# Swapping side chains on a minibinder for a DUF4279 protein

The target was a DUF4279 domain-containing protein from Microbacterium, possibly just one domain of it. Its site centered on the strand from T138 to D142, with neighboring strands, loops and a short stretch of helix.

Target sequence: MEDESGGLPAEADDAETTVDVDVDAEDEDDDFGWVIVTLTVFAPVAIDKLSAFEWTGEAKDGVRSYGLGTIRIDEPDTDRRVHALDSAVSTLLDLLSDVPREVLFDEASFVRLFMTFGRGAQTLLPALIQKIAAVNATVWIDT

The starting binder, 80 residues long: GINVLALIRSGDNYLLVVRDPDGKLYYIPILDPPEDIENLTREEAREIAEEFLEERGDEESDDYRISESAFQALMASLAQ

The predicted pose of the binder on its target:
Amino acid sequence: MEDESGGLPAEADDAETTVDVDVDAEDEDDDFGWVIVTLTVFAPVAIDKLSAFEWTGEAKDGVRSYGLGTIRIDEPDTDRRVHALDSAVSTLLDLLSDVPREVLFDEASFVRLFMTFGRGAQTLLPALIQKIAAVNATVWIDT
Amino acid sequence: GINVLALIRSGDNYLLVVRDPDGKLYYIPILDPPEDIENLTREEAREIAEEFLEERGDEESDDYRISESAFQALMASLAQ
């Protein structure tokens, strides 16, 4: 295995100390460049399309809960992370494609796109924001 | 009713972004957040936004309005 990766993992960090002359401390930080997104739907009625995702732990009167998935992205390159985030959120939102609009937009429903991340900026692209609005999702960010 | 578009926590600071029935967007700082705001429901968040705007009336609430492009800019650079 000859490639350049052998030189990058250890040597790209150059001394593993946040160091003397290396001012790019973000490259050394294990907390840099990750984001986790989770899509959850809470609804006042059963959603047949989402039945496989229904969480059935504790019963709650009148509220059905659907865990559509969690995706973790680890990508220190900011441009790649933006596109990975866009792809991940789009994949989760596509699971709602056949859910009736009346259910998603019901006042008692709660489509929650939960997002947490480490250091580094995250971007929700304009087209993605439109997709989020189209399913009446609330972006819930905890950093 | 008011539609909650985002809840953003950064450290001890919480920001709601909402849209009212007329389509107006507001950013609303949560000045006295509940103890466990991470578990807030959308209905509870809506109630916080409604109280905030009601206490201030229309004229003062305009100070918290944002444009669609400002909302997109906020979502385009989410940082710790």
């Amino acid at each position: 295995m000859e490639d350049e990766s052998g030189g990058l993992p250890a040597e790209a960090d150059d001394a593993e100390t946040t160091v003397d002359v290396d001012v790019d401390a973000e490259d050394e930080d294990d907390d840099f460049g990750w984001v986790i997104v989770t899509l959850t739907v809470f609804a006042p009625v059963a959603i047949d399309k989402l039945s496989a995702f229904e969480w059935t732990g504790e019963a709650k009167d009148g509220v059905r809960s659907y865990g559509l998935g969690t995706i973790r992205i680890d990508e220190p390159d900011t441009d790649r992370r933006v596109h990975a985030l866009d792809s991940a959120v789009s994949t989760l939102l596509d699971l709602l494609s056949d859910v009736p609009r009346e259910v998603l937009f019901d006042e008692a429903s709660f489509v929650r796109l939960f997002m947490t991340f480490g250091r580094g900026a995250q971007t929700l692209l304009p087209a993605l924001i439109q997709k989020i609005a189209a399913v009446n999702a609330t972006v819930w960010i905890d950093t | 009713g008011i539609n909650v578009l985002a809840l953003i926590r950064s450290g001890d600071n919480y920001l709601l972004v909402v849209r009212d029935p007329d389509g107006k967007l507001y950013y609303i700082p949560i000045l006295d957040p509940p103890e466990d705001i991470e578990n807030l429901t959308r209905e509870e968040a809506r109630e916080i936004a409604e109280e905030f705007l009601e206490e201030r009336g229309d004229e003062e609430s305009d100070d918290y309005r944002i444009s669609e492009s400002a909302f997109q800019a906020l979502m385009a650079s989410l940082a710790q």

All structures and outcomes here were predicted by computation, and none came from an experiment. Each candidate was made from the best design so far and compared with it.

## The first helix and the loop before it

The first candidate combined R42N and R46K. The binder's R42 had hydrogen-bonded to the backbone of target E107 and S109 and rested on F110, while R46 formed a salt bridge with target E107. Predicted affinity fell sharply. No reliable binding pose emerged, perhaps because the shorter side chains could not match arginine's reach and hydrogen bonding.

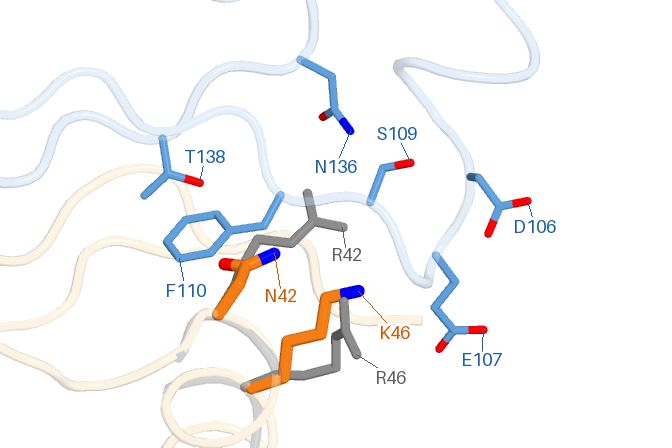
R42N and R46K, overlaid on the earlier pose near target E107, S109 and F110, with old side chains gray, new ones orange and target residues blue. The close-ups each come from a single predicted structure, whose polar contacts are dashed; the text counts only contacts that most of the models share.

R46Y altered the same salt-bridging residue, paired with Q72Y in the third helix, where glutamine grazed target I129. The result was a steep fall in predicted affinity. Y72 settled against I129, but Y46 found no lasting partner, so losing the charge pair plausibly outweighed the new packing.

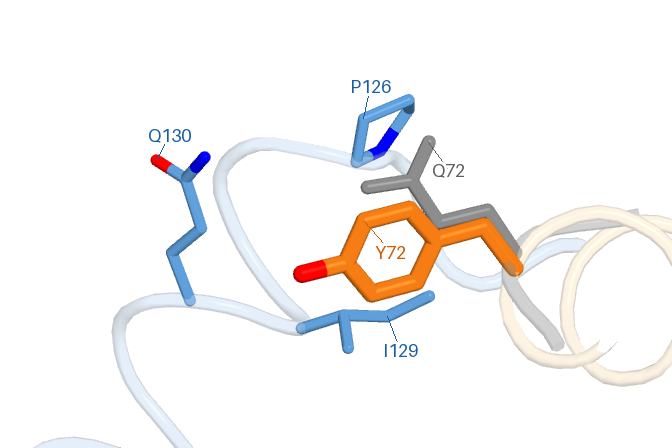
Q72Y beside target P126, I129 and Q130.

E38R and T41W changed two loop residues that only brushed the target, E38 at W140 and T41 at F110 and W140. Predicted affinity rose greatly, and both swaps were carried forward. W41 lay against target F42, K60 and F110, while R38 and the binder's I37 reached target F114. Burying a large ring among aromatic neighbors probably helped, though neither swap was tested alone.

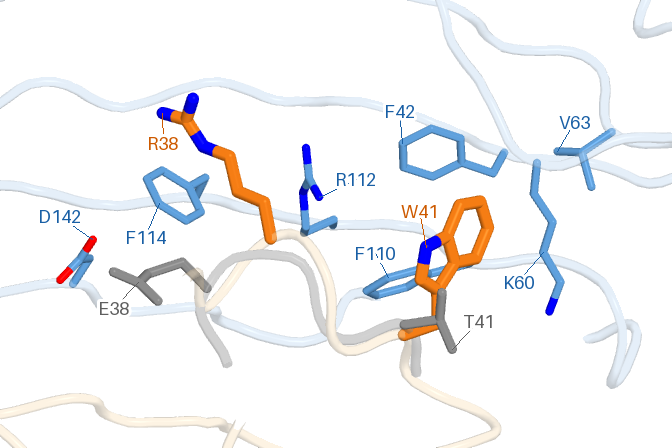
T41W and E38R among target F42, K60, F110 and F114.

## The loop, the strand and the tail

W41Q replaced that tryptophan, together with L78H in the binder's tail, where leucine nestled among target M115, F117, Q122, L124 and I141. Predicted affinity fell a long way. The pose became uncertain, likely because two largely nonpolar patches now faced more polar side chains.

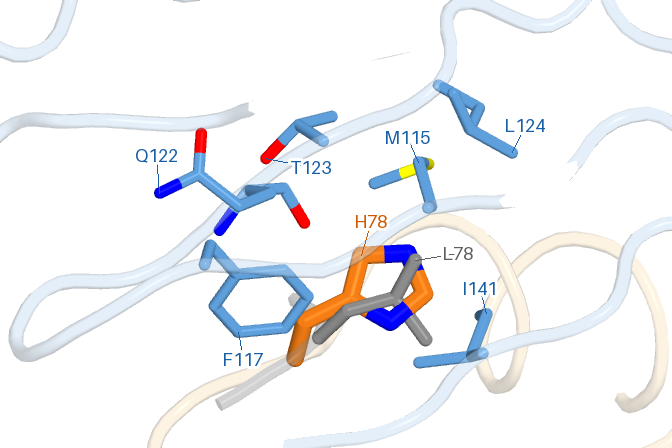
L78H among target M115, F117, L124 and I141.

Next came L5F and A79V. L5 had paired with target V139 through its backbone, and A79 skimmed target F117, G120, A121 and T143. There was a large fall in predicted affinity. F5 kept the pairing and V79 touched A121, but the binder's M75 lost hold of target L124, suggesting that extra bulk displaced the end of the third helix.

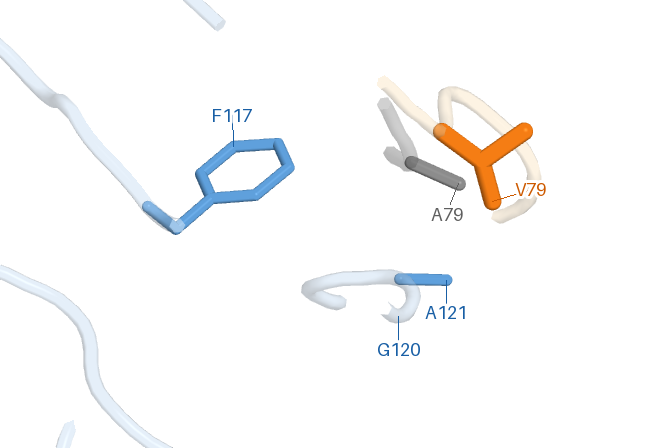
A79V near target F117, G120 and A121.

L7V changed a strand residue that paired with target V139 and I141 and leaned on W140. It came with A76T, at a backbone hydrogen bond to target T123. Predicted affinity fell heavily. Both positions kept their contacts, but the binder's V4 left target T138 and W140, and its D36 approached the like-charged target D142, hinting at an unfavorable shift.

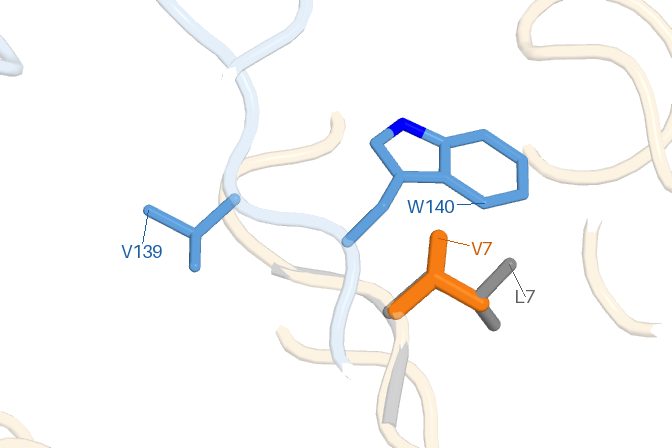
L7V beside target V139 and W140.

R9K and L40M followed. R9 had made a salt bridge with target D142 and backbone bonds with I141 and T143, while L40's backbone bonded to target W140. Predicted affinity rose, making this the best design so far. K9 and M40 preserved all those contacts, which left the gain unexplained.

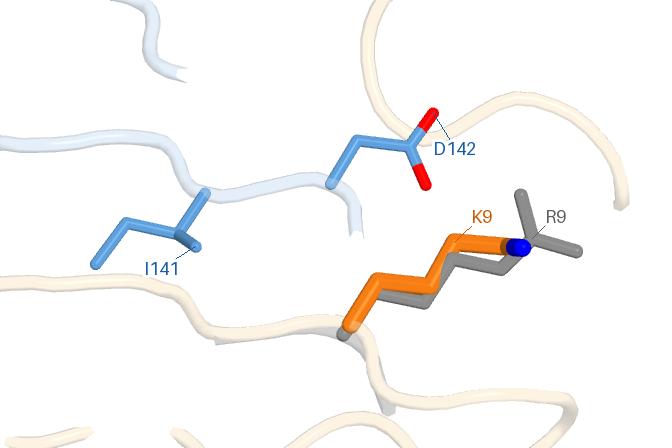
R9K beside target I141 and D142.

I8L altered a strand residue resting on target I141, while L78E altered the tail leucine lodged among target F117, L124 and I141. Predicted affinity fell drastically. No dependable pose was found, and the cost of burying a carboxylate in that greasy pocket was a likely cause.

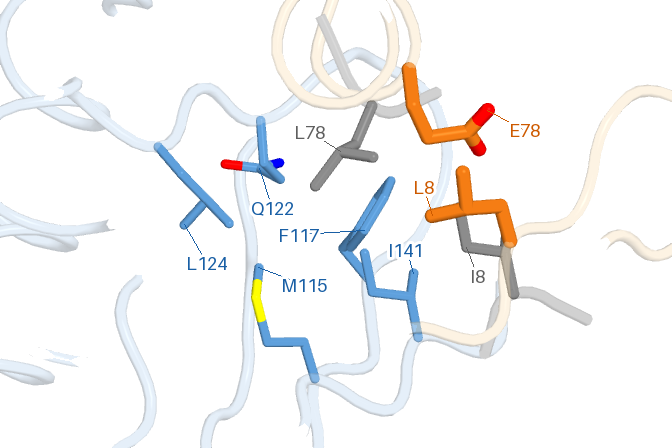
L78E and I8L near target F117, L124 and I141.

M40A and A76E changed residues whose backbones bonded to target W140 and T123, respectively. This pair brought a marked fall in predicted affinity. E76 added contact with T123 and P126, but A40 lost its bond and the binder's I37 left target F114 and D142, so the loop may have loosened.

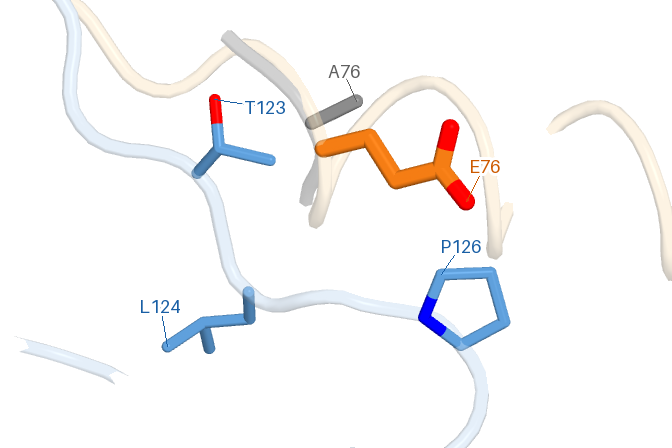
A76E near target T123, L124 and P126.

W41T restored the original threonine where tryptophan touched target F42, K60, V63 and F110. Its companion, M75I, changed a residue that lay on target L124 and I129 and shared a backbone bond with L124. Predicted affinity fell far. T41 merely grazed F110 and W140, and I75 kept only I129, so two anchors appeared to weaken at once.

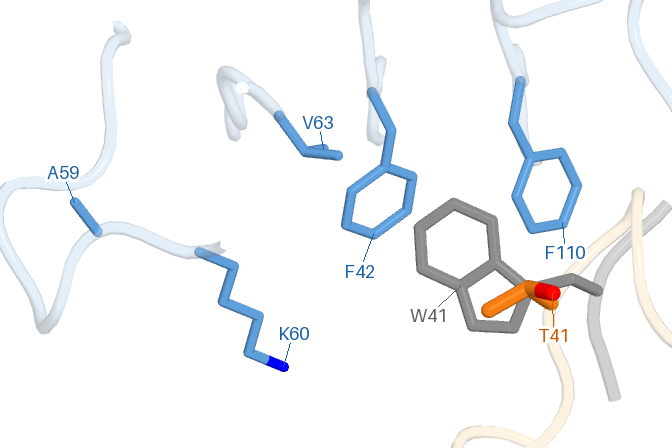
W41T near target F42, K60, V63 and F110.

## The rim, the strand and the first helix

N3S and E44K involved peripheral residues: N3 just reached target N136, and E44 had no regular partner. Predicted affinity fell substantially. Neither new side chain engaged the target, while the binder's V4 and I37 lost packing. The local contacts did not explain why.

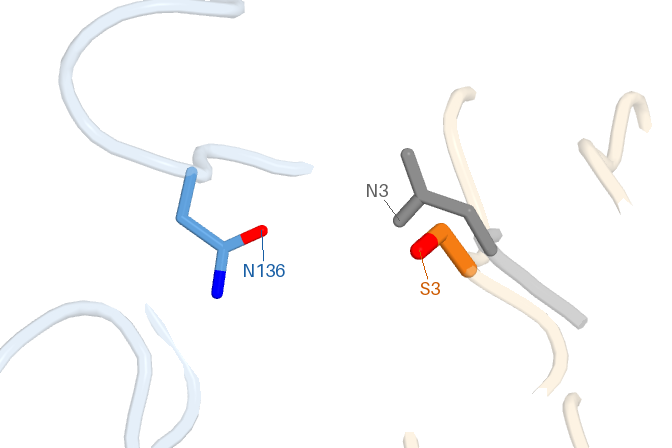
N3S near target N136.

I8Q replaced the isoleucine on target I141, and R42H replaced the arginine that bonded to the backbone of target S109 and lay across F110 and T138. A steep fall in predicted affinity followed. Q8 still touched I141, and H42 bonded to the E107 and S109 backbones but left T138. The binder's M40 and Q80 lost hydrogen bonds, possibly reflecting a poorer overall fit.

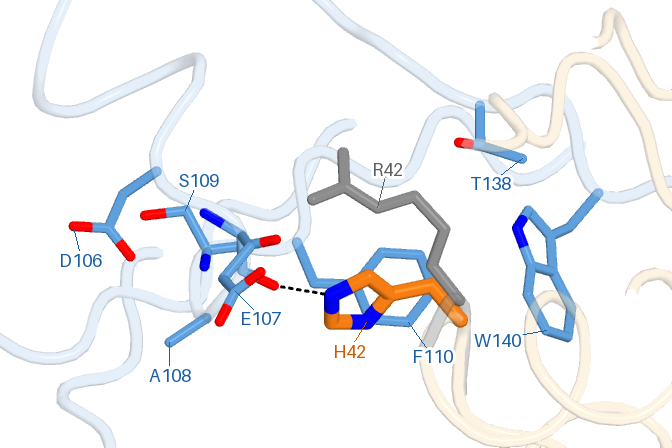
R42H near target E107, S109, F110 and T138.

R42E reversed that arginine's charge, alongside F71Y, where phenylalanine skirted target I129. Predicted affinity fell, though more moderately. Y71 remained marginal, while E42 kept F110 and hydrogen-bonded to T138 but gave up S109. A carboxylate cannot donate a hydrogen bond to a backbone carbonyl, which may have contributed.

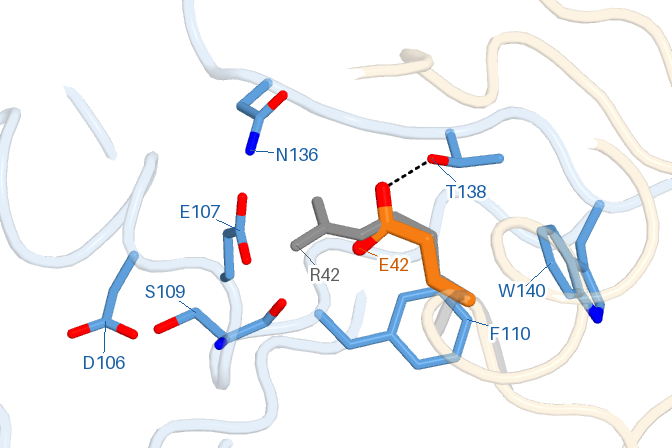
R42E near target S109, F110 and T138.

I8H again changed the residue on target I141, now with Q80E at the binder's tip, where glutamine bonded to the backbone of target F117 and touched G118. Predicted affinity fell severely. The complex could not be modelled with confidence; a polar ring at the nonpolar contact and a lost amide donor were both plausible reasons.

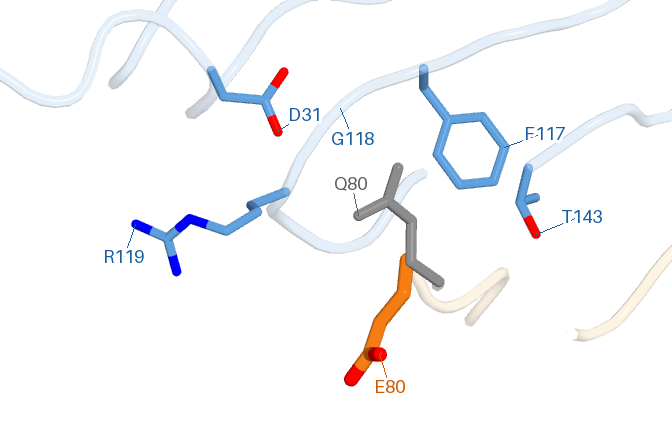
Q80E, overlaid on the earlier pose near target F117, G118 and R119.

## Around target W140 and the third helix

L7M and M40A changed two neighbors of target W140, L7 resting on it and M40 bonding to it through the backbone. Predicted affinity fell. M7 retained the strand pairing, and A40 touched W140 without the hydrogen bond. The binder's V4 and I37 lost packing, as with the earlier M40A, suggesting that methionine helped seat this region.

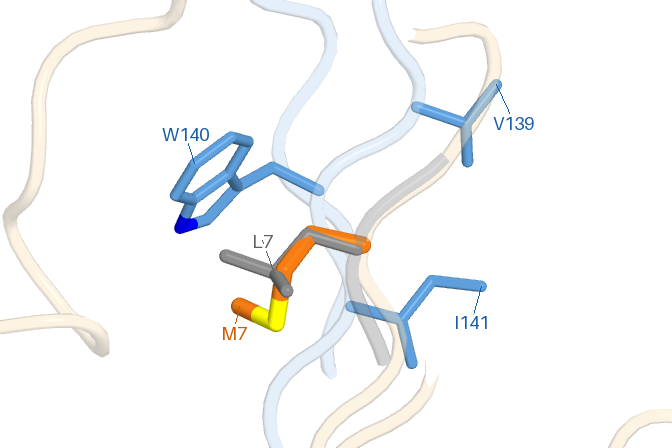
L7M beside target V139, W140 and I141.

R38Y replaced an arginine that lay on target F114 near the like-charged R112. It was paired with A79F, where alanine lightly touched target F117, A121 and T143. Predicted affinity fell considerably. Y38 added contacts with target G6, G7 and D142, and F79 met F117, but the binder's V4 and I37 lost packing. The new rings may have disrupted a better arrangement.

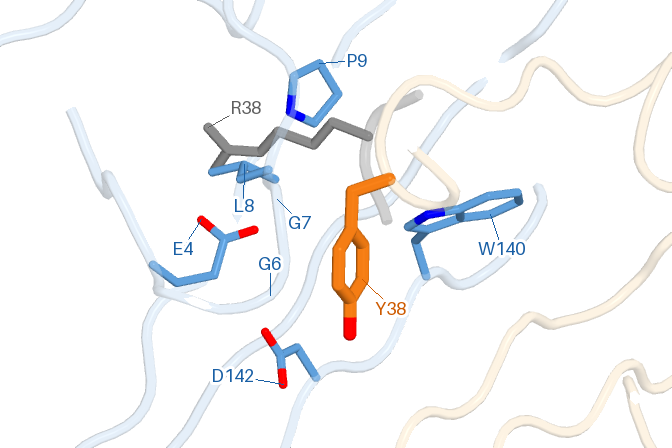
R38Y near target G6, G7, W140 and D142.

E43K changed a first-helix residue with no consistent target contact, and Q72Y returned where glutamine brushed target P126 and I129. Predicted affinity rose, and both swaps were kept. K43 stayed clear of the target, while Y72 covered P126 and I129 and hydrogen-bonded to Q130. The tyrosine was the likelier contributor, although it was not isolated. This also pointed to R46Y as the liability in its earlier pairing.

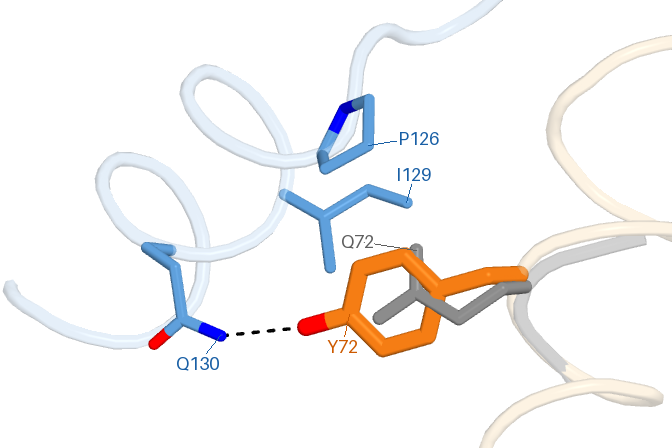
Q72Y against target P126, I129 and Q130.

## The whole interface

The best design overall carried R9K, E38R, L40M, T41W, E43K and Q72Y. Its predicted affinity was far above the starting binder's, and its interface was modelled with confidence.

Final sequence: GINVLALIKSGDNYLLVVRDPDGKLYYIPILDPPEDIRNMWRKEAREIAEEFLEERGDEESDDYRISESAFYALMASLAQ

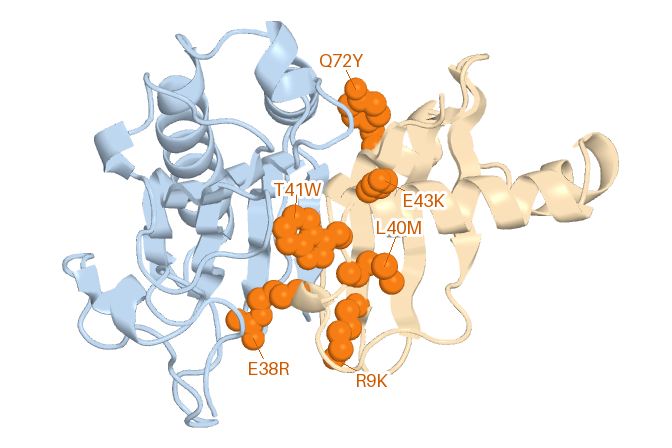
The final complex, with the target pale blue, the binder pale orange and side chains changed from the start as orange spheres.

Because swaps came in pairs, preferences at single positions remained inferences. The predictions favored a binder strand pairing through L5, L7 and K9 with target V139, I141 and T143, with nonpolar I8 on target I141 and a positive charge at position 9 facing target D142. In the binder's loop, they favored a large aromatic at 41 against target F42, K60, V63 and F110, supported by I37, R38 and M40. Arginines at 42 and 46 suited the target's S109 backbone and acidic E107.

At the other end, the predictions favored the binder's Y72 over target P126 and I129, M75 against target L124, L78 in the pocket by target F117, and an amide at 80. They argued against polar residues at binder positions 8, 41 and 78, replacing the arginines at 42 and 46, shrinking M40, and enlarging the alanines at 76 and 79, even where the added bulk made new contacts.